Target, an RNase A-like domain-containing protein from Acetobacter: MEAGKEIDLEPLNHLGAGGYVLSNHVALTDERIAYRFTVEKRPAVSCFASAKEAEDVIGRVLHENGHKIDHWLKTARKGAKLEVEGRVSEEGAFIVRATDRERRRARSIQIVIVNEVLNGLVYYIHTFRLY

Starting minibinder, 94 residues: GRVILRARDRDGRKEAVLIVTPEEGGRATIAFDLESRNARGEIEQSLSFERRVRARTLDEALAALVDIAYEETKGDKRLREVTEEALIDLYLWL

Computed backbone of the complex, before any changes:
């Protein structure tokens, strides 16, 4: 797979259309967040106010890390994971920790991507966390 | 099968190891070890436990792990903070 392609918003459109990561992290009600703590037992919940905001943040961070990702794609085994990180300025991005349950504005994001082809892309987003 | 997960921060001072061993009857054994060291290599925080729980899936075992970790760190603010960060790191890689 050609590793020289620029990072753009198309992987985020795929994730938005696929919905799973965004459905667990976008526009969550307080009741849904509480459910993730009480039933799913998550230690923290990372939230975006909208799908567009999630796509903007994630796409920007992937783009900013484009050189690191391109190098990794050339050297890593299929199925390997890479962590990239970036800054978050959007006010609708917040994290809730199980220990205090308060919405706290996030300033940073870590994204884990996987070296496997998905829907014509050379890698896919495994998960992320805000902090 | 048996699942082994490791989370380590960038400078190697914090390390968490989770081992989930499936057993018969919808049970699993959870072994969790956490160490946080200072710049001199001395342990500042540690938490270690092993518990047998009802869990048929990894998700159920992780839910049990979180409950146990919060119980084990009750009353120790610093240890709870370090443990929560380790749990978040383990979840990031799952």
């Amino acid at each position: 797979m050609e590793a020289g392609k620029e990072i753009d918003l198309e992987p985020l459109n795929h994730l938005g259309a696929g919905g799973y990561v965004l459905s667990n992290h976008v526009a969550l009600t307080d009741e849904r967040i509480a459910y993730r703590f009480t039933v799913e037992k998550r230690p923290a919940v990372s939230c975006f106010a909208s799908a567009k905001e999630a796509e903007d943040v994630i796409g920007r961070v992937l783009h900013e890390n484009g050189h690191k990702i391109d190098h990794w794609l050339k050297t890593a085994r299929k199925g390997a994971k890479l962590e990239v990180e970036g800054r978050v300025s959007e006010e609708g991005a917040f994290i809730v920790r199980a220990t205090d349950r308060e919405r706290r504005r996030a300033r940073s994001i870590q994204i884990v991507i996987v070296n496997e082809v998905l829907n014509g892309l050379v890698y896919y987003i495994h998960t992320f966390r805000l902090y | 099968g048996r699942v082994i997960l490791r989370a380590r921060d960038r400078d190697g001072r914090k390390e968490a190891v989770l081992i989930v061993t499936p057993e018969e009857g919808g049970r699993a054994t959870i072994a969790f070890d956490l160490e946080s060291r200072n710049a001199r290599g001395e342990i500042e925080q540690s938490l270690s436990f092993e518990r047998r729980v009802r869990a048929r899936t990894l998700d159920e075992a992780l839910a049990a792990l979180v409950d146990i970790a919060y119980e084990e760190t009750k009353g120790d603010k610093r240890l709870r903070e370090v443990t929560e960060e380790a749990l978040i790191d383990l979840y990031l890689w799952l």

The site on the target comprised a stretch from E40 to A44, the segment R97 to T99, and strand residues K81, E83, E85, Q110, V112, H126 to R129 and Y131. All structures and binding effects described here were predicted by computation, and none should be taken as an experimental finding. The starting binder, which served as the first lead, could not be placed on the target with confidence.

## Design 1: I88M

Following I88M, in the binder's second helix, the complex was predicted to be less stable. The swap replaced a branched side chain with a more flexible one, but neither version docked reliably, so contacts offered no explanation.

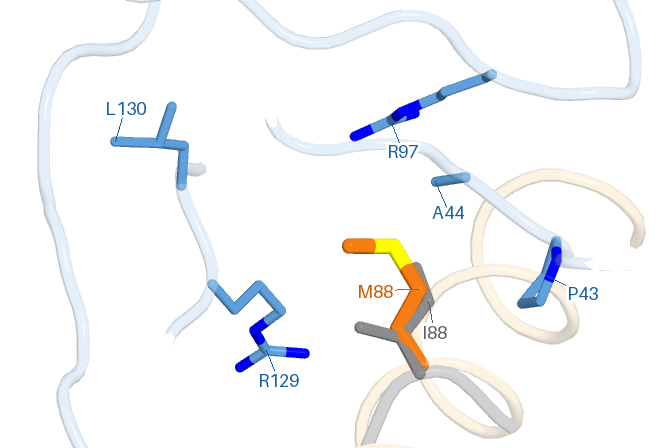
I88M near target P43, A44, R97 and R129, with the old side chain gray, the new one orange and target residues blue. The close-ups each come from a single predicted structure, whose polar contacts are dashed; the text goes by what most predictions agree on, which may be fewer bonds.

## Design 2: E85R

The E85R variant was expected to bind more weakly than the current lead. This charge reversal in the binder's second helix left the placement uncertain.

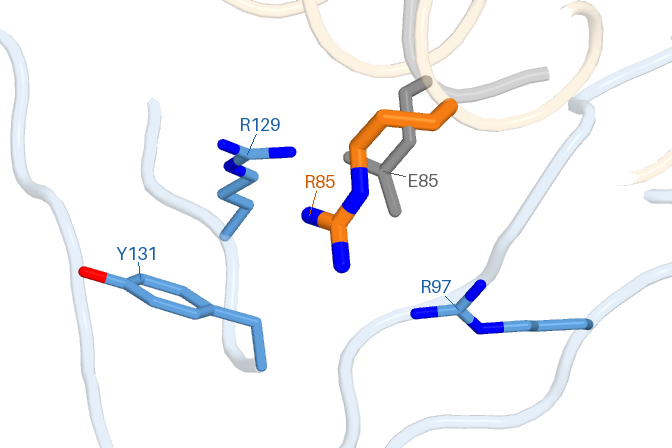
Binder swap E85R with target R97, R129 and Y131.

## Design 3: Y70R/E84D/E85D

Y70R/E84D/E85D yielded a binder predicted to grip less firmly. It exchanged a ring in the first helix for a positive charge and shortened two acids in the second. Without a settled binding mode, the effects could not be separated.

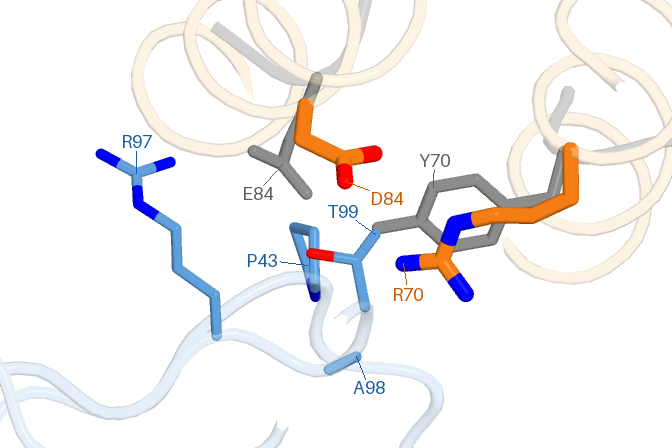
Y70R and E84D with target P43, R97, A98 and T99.

## Design 4: L87A

With L87A, the modelled complex was less stable. Alanine removed hydrophobic bulk from the second helix, although the docking remained too uncertain to identify any lost contact.

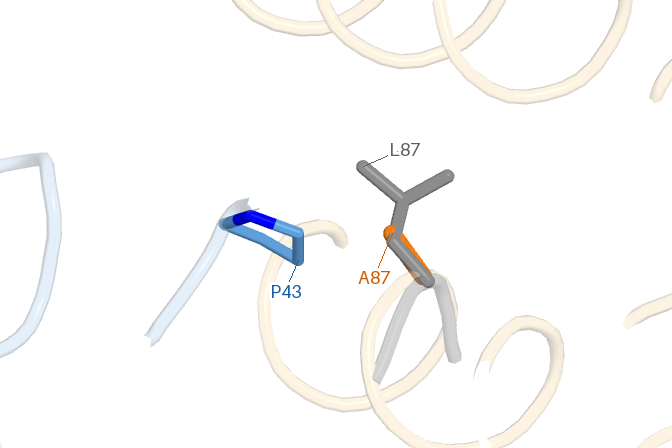
L87A with target P43.

## Design 5: L92V

Weaker binding was expected of L92V, near the end of the second helix. Valine is shorter than leucine and less suited to helices, either of which may have mattered, but no reliable placement emerged.

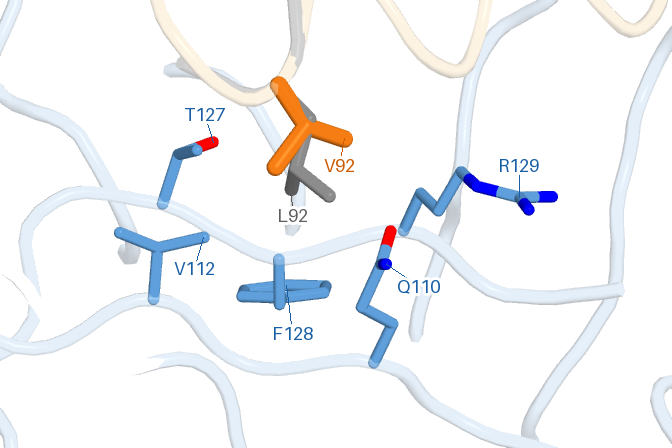
L92V with target Q110, V112 and T127 to R129.

## Design 6: E85M

E85M gave a binder predicted to grip about as firmly as the current lead, still without a defined position on the target. Removing this charge thus seemed better tolerated than reversing it. The starting sequence remained the lead.

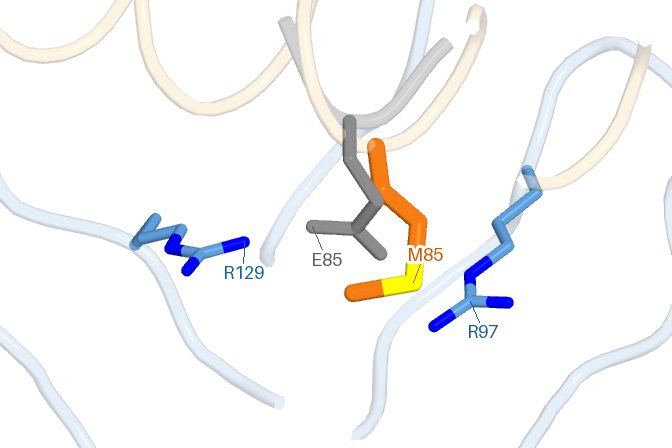
Binder swap E85M with target R97 and R129.

## Design 7: R80L/Y91D

Following R80L/Y91D, the complex was predicted to be more stable, and the binder now took up a defined position. In its second helix, L80 rested against target T99, while D91 formed a salt bridge with R42 and touched P43. Losing an arginine and gaining an acid plausibly suited this arginine-rich surface, though neither swap was tested alone. Both were carried forward.

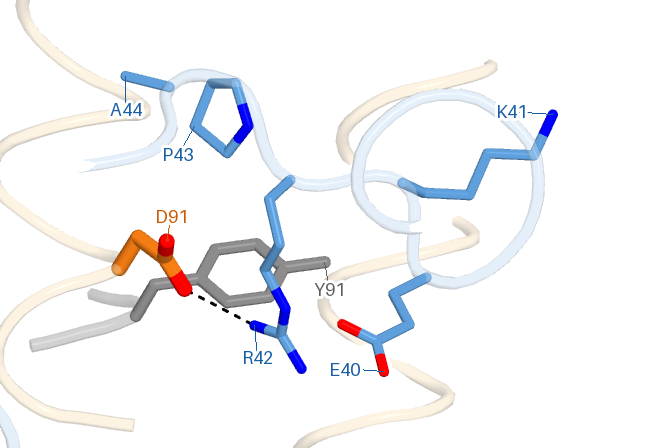
Y91D with target residues E40 to A44.

## Design 8: E24R

The E24R variant was expected to bind about as tightly as the current lead. Neither side chain at this position, in the binder's second strand, kept contact with the target. A salt bridge appeared between binder E85 and target R97 without evident benefit, and the swap was not retained.

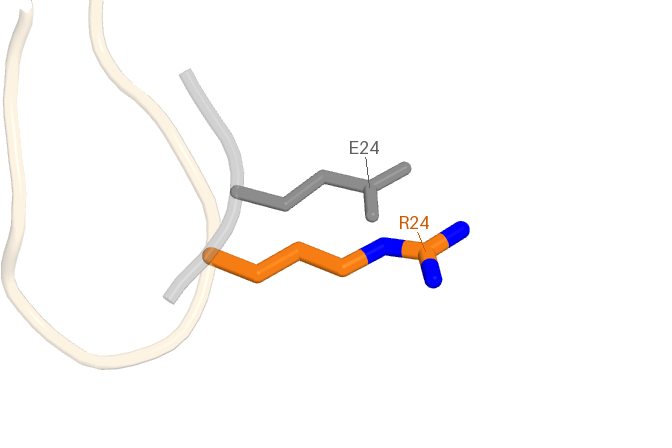
E24R, with no target residue close enough to draw.

## Design 9: E84K/E85L

E84K/E85L yielded a far weaker predicted grip, and the binder lost its defined placement. Binder E84 had formed a salt bridge with target R97 and hydrogen bonds to T99, including its backbone, whereas binder E85 had only grazed R97. A lysine facing R97 was therefore the likelier cause, though the pairing left this unproven.

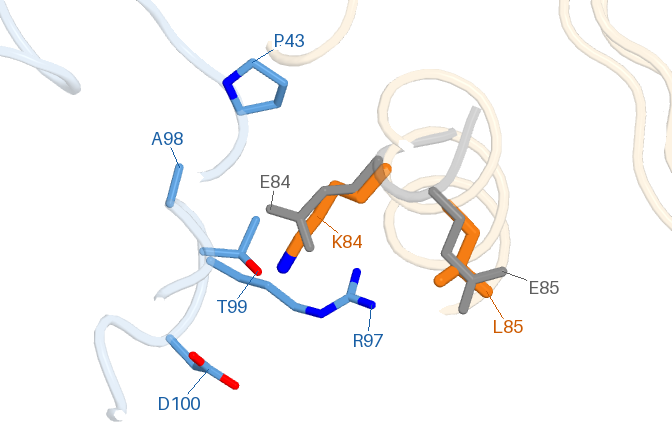
E84K/E85L, overlaid on the earlier design's pose, with target P43 and R97 to D100.

## Design 10: Y70I/W93Q

After Y70I/W93Q, the modelled complex was far less stable and no longer docked convincingly. Y70 had lain against target A98 and T99. W93 had covered K81, E83 and V112, with a backbone hydrogen bond to K81. The smaller replacements probably could not supply the broad surfaces of these rings, but which loss mattered more was unresolved.

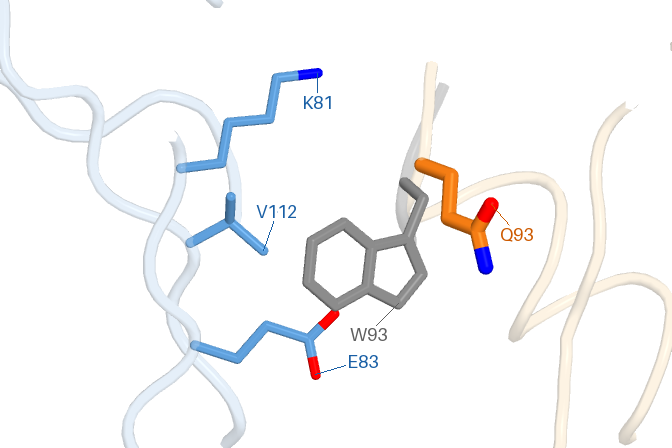
W93Q with target K81, E83 and V112.

## Design 11: L62A/L80F

The L62A/L80F variant was expected to bind more weakly, and its placement became uncertain. L62, in the first helix, had only brushed target R42, while L80 had contacted T99. Too little bulk at 62, too much at 80, or both could have been responsible.

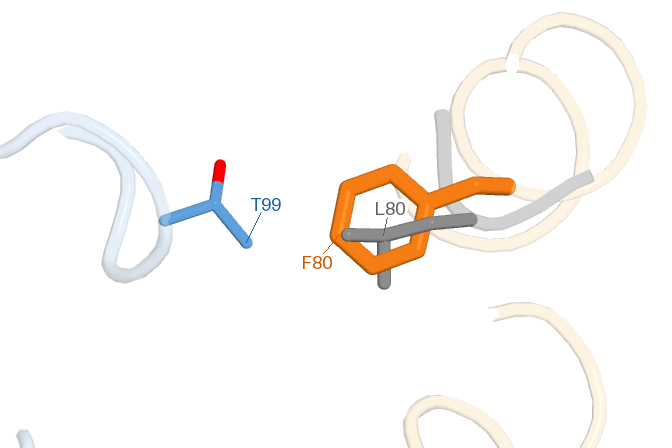
L80F with target T99.

## Design 12: L62F

L62F produced a binder predicted to grip far more firmly, and it became the current lead. Where leucine had scarcely reached target R42, phenylalanine lay against both R42 and P43. Aromatic rings sit well against arginine and proline, and the larger side chain probably filled space that leucine had left open.

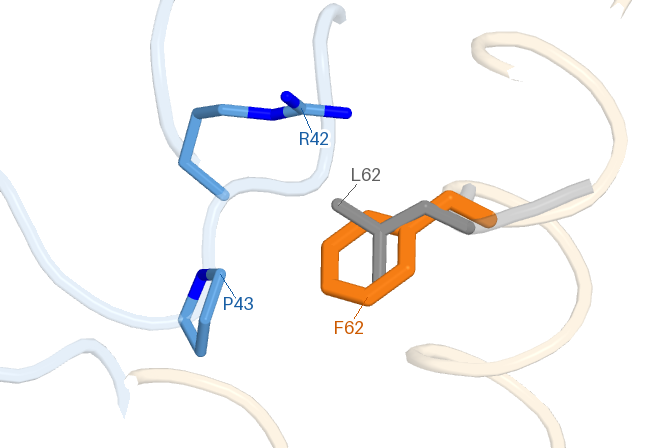
L62F with target R42 and P43.

## Design 13: L47Y

Following L47Y, in the binder's fourth strand, the complex was predicted to be more stable, and the swap was kept. Neither residue made a lasting contact with the target, so the interface did not explain the gain.

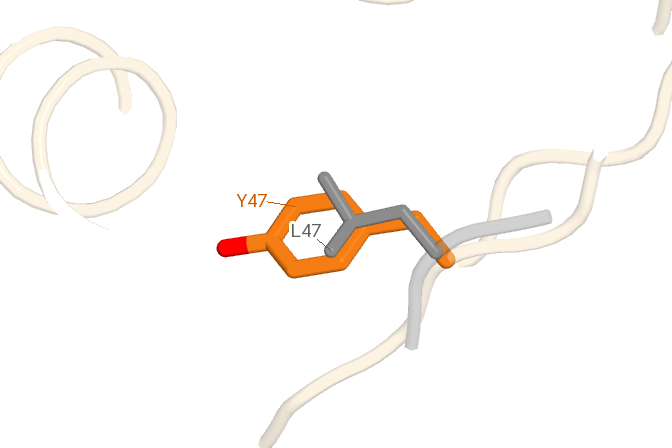
L47Y, with no target residue within drawing range.

## Design 14: L92F

Weaker binding than the current lead's was expected of L92F. Leucine had nestled among target Q110, V112, T127 and F128. Phenylalanine kept these neighbors and added R129, but binder I88 lost contact with R129 and W93 no longer lay against K81. The ring may have been too bulky, displacing the surrounding helix.

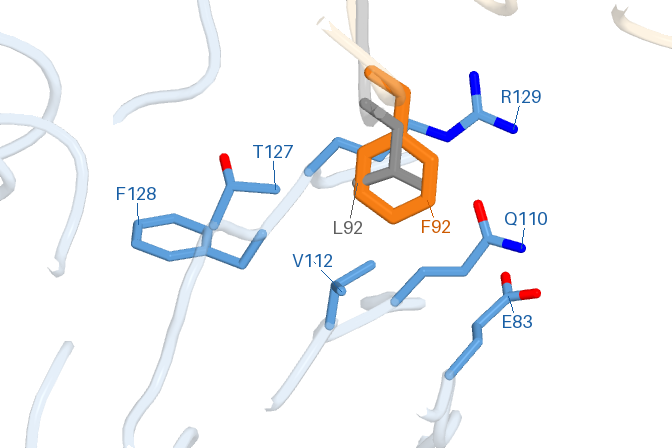
L92F with target E83, Q110, V112 and T127 to R129.

## Design 15: D9S/A16S/D33E

D9S/A16S/D33E yielded a firmer predicted grip, and all three swaps were retained. These positions, in a loop and the second and third strands, made no steady target contact before or after. However, binder R10 gained a hydrogen bond to target Y131, and L92 a backbone hydrogen bond to T127. The benefit was presumably indirect and could not be assigned to one swap.

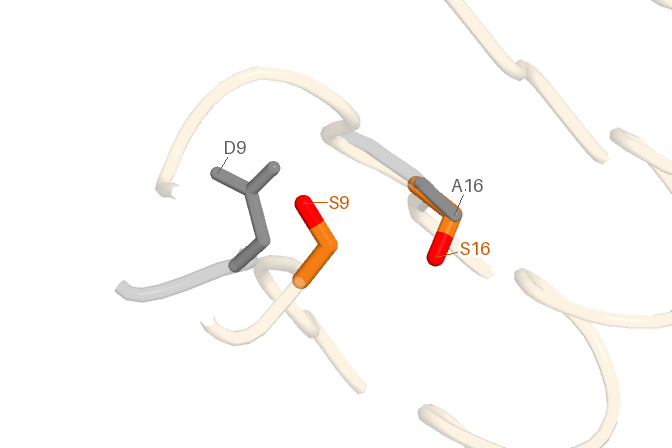
D9S and A16S, with no target residue near enough to draw.

## Design 16: L80A/D89Y

With L80A/D89Y, the modelled complex was far less stable. Alanine no longer reached target T99, and Y89 traded the aspartate's salt bridge with R129 for a hydrogen bond to E83. Binder R10 also lost its packing against Y131, V66 its contact with K41, and E84 its hydrogen bond to the T99 backbone. Together, the swaps appeared to loosen much of the interface.

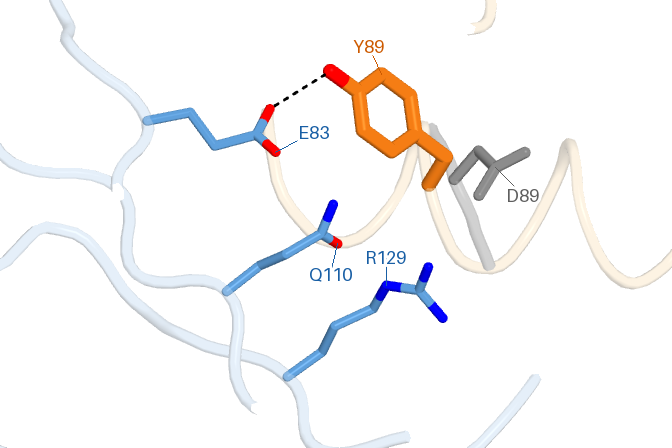
D89Y with target E83, Q110 and R129.

## Design 17: L80K/E84K/L87D

The L80K/E84K/L87D variant was expected to bind far more weakly and could not be reliably docked. Charges replaced the leucines that had met target T99 and P43, and lysine replaced the acid paired with R97. Each change was a plausible mismatch, but none was isolated.

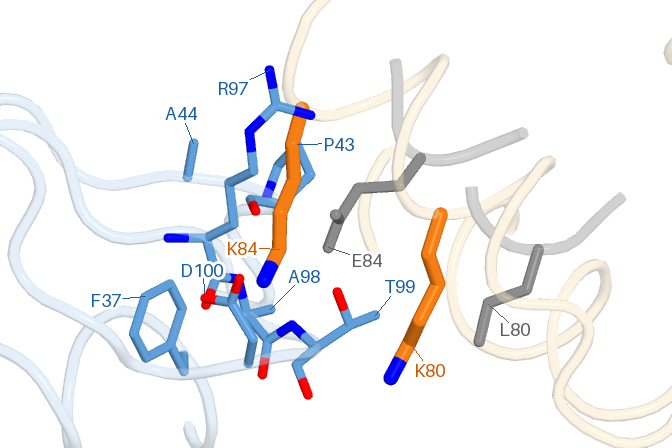
E84K and L80K, overlaid on the earlier design's pose, with target residues including P43 and R97 to D100.

## The resulting binder

The best binder was design 15, which carried D9S/A16S/D33E/L47Y/L62F/R80L/Y91D: GRVILRARSRDGRKESVLIVTPEEGGRATIAFELESRNARGEIEQSYSFERRVRARTLDEAFAALVDIAYEETKGDKRLLEVTEEALIDLDLWL

It was predicted to bind far better than the starting sequence, through a confidently modelled interface.

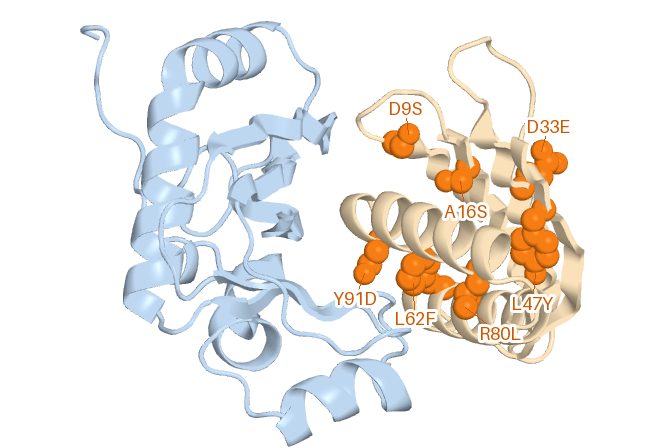
The final complex, with the target pale blue, the binder pale orange and side chains that differ from the start as orange spheres.

The predictions favored a binder whose two helices presented acids to the target's basic residues: D59 and D91 to R42, D67 to K41, E84 to R97 and D89 to R129. E84 also hydrogen-bonded to T99 and the backbone of A98 and T99. Outside the helices, binder R10 paired with target E85 and hydrogen-bonded to Y131.

Alongside these charges, the models favored fitted hydrophobic side chains. Binder F62, Y70, L87 and I88 gathered around target P43, with the ring at 62 giving the largest gain from a single swap. A63 and V66 met K41, L80 met T99, and W93 covered K81, E83 and V112. Position 92, against V112 and F128, suited leucine better than either valine or phenylalanine.

The predictions disfavored arginine at binder position 85, alanine at 87 and methionine at 88, though these were tried only before the binder had a defined placement. Variants that put lysine at 84, replaced L80 or D89, or removed the rings at 70 and 93 also fared poorly, with the caveat that each carried more than one swap.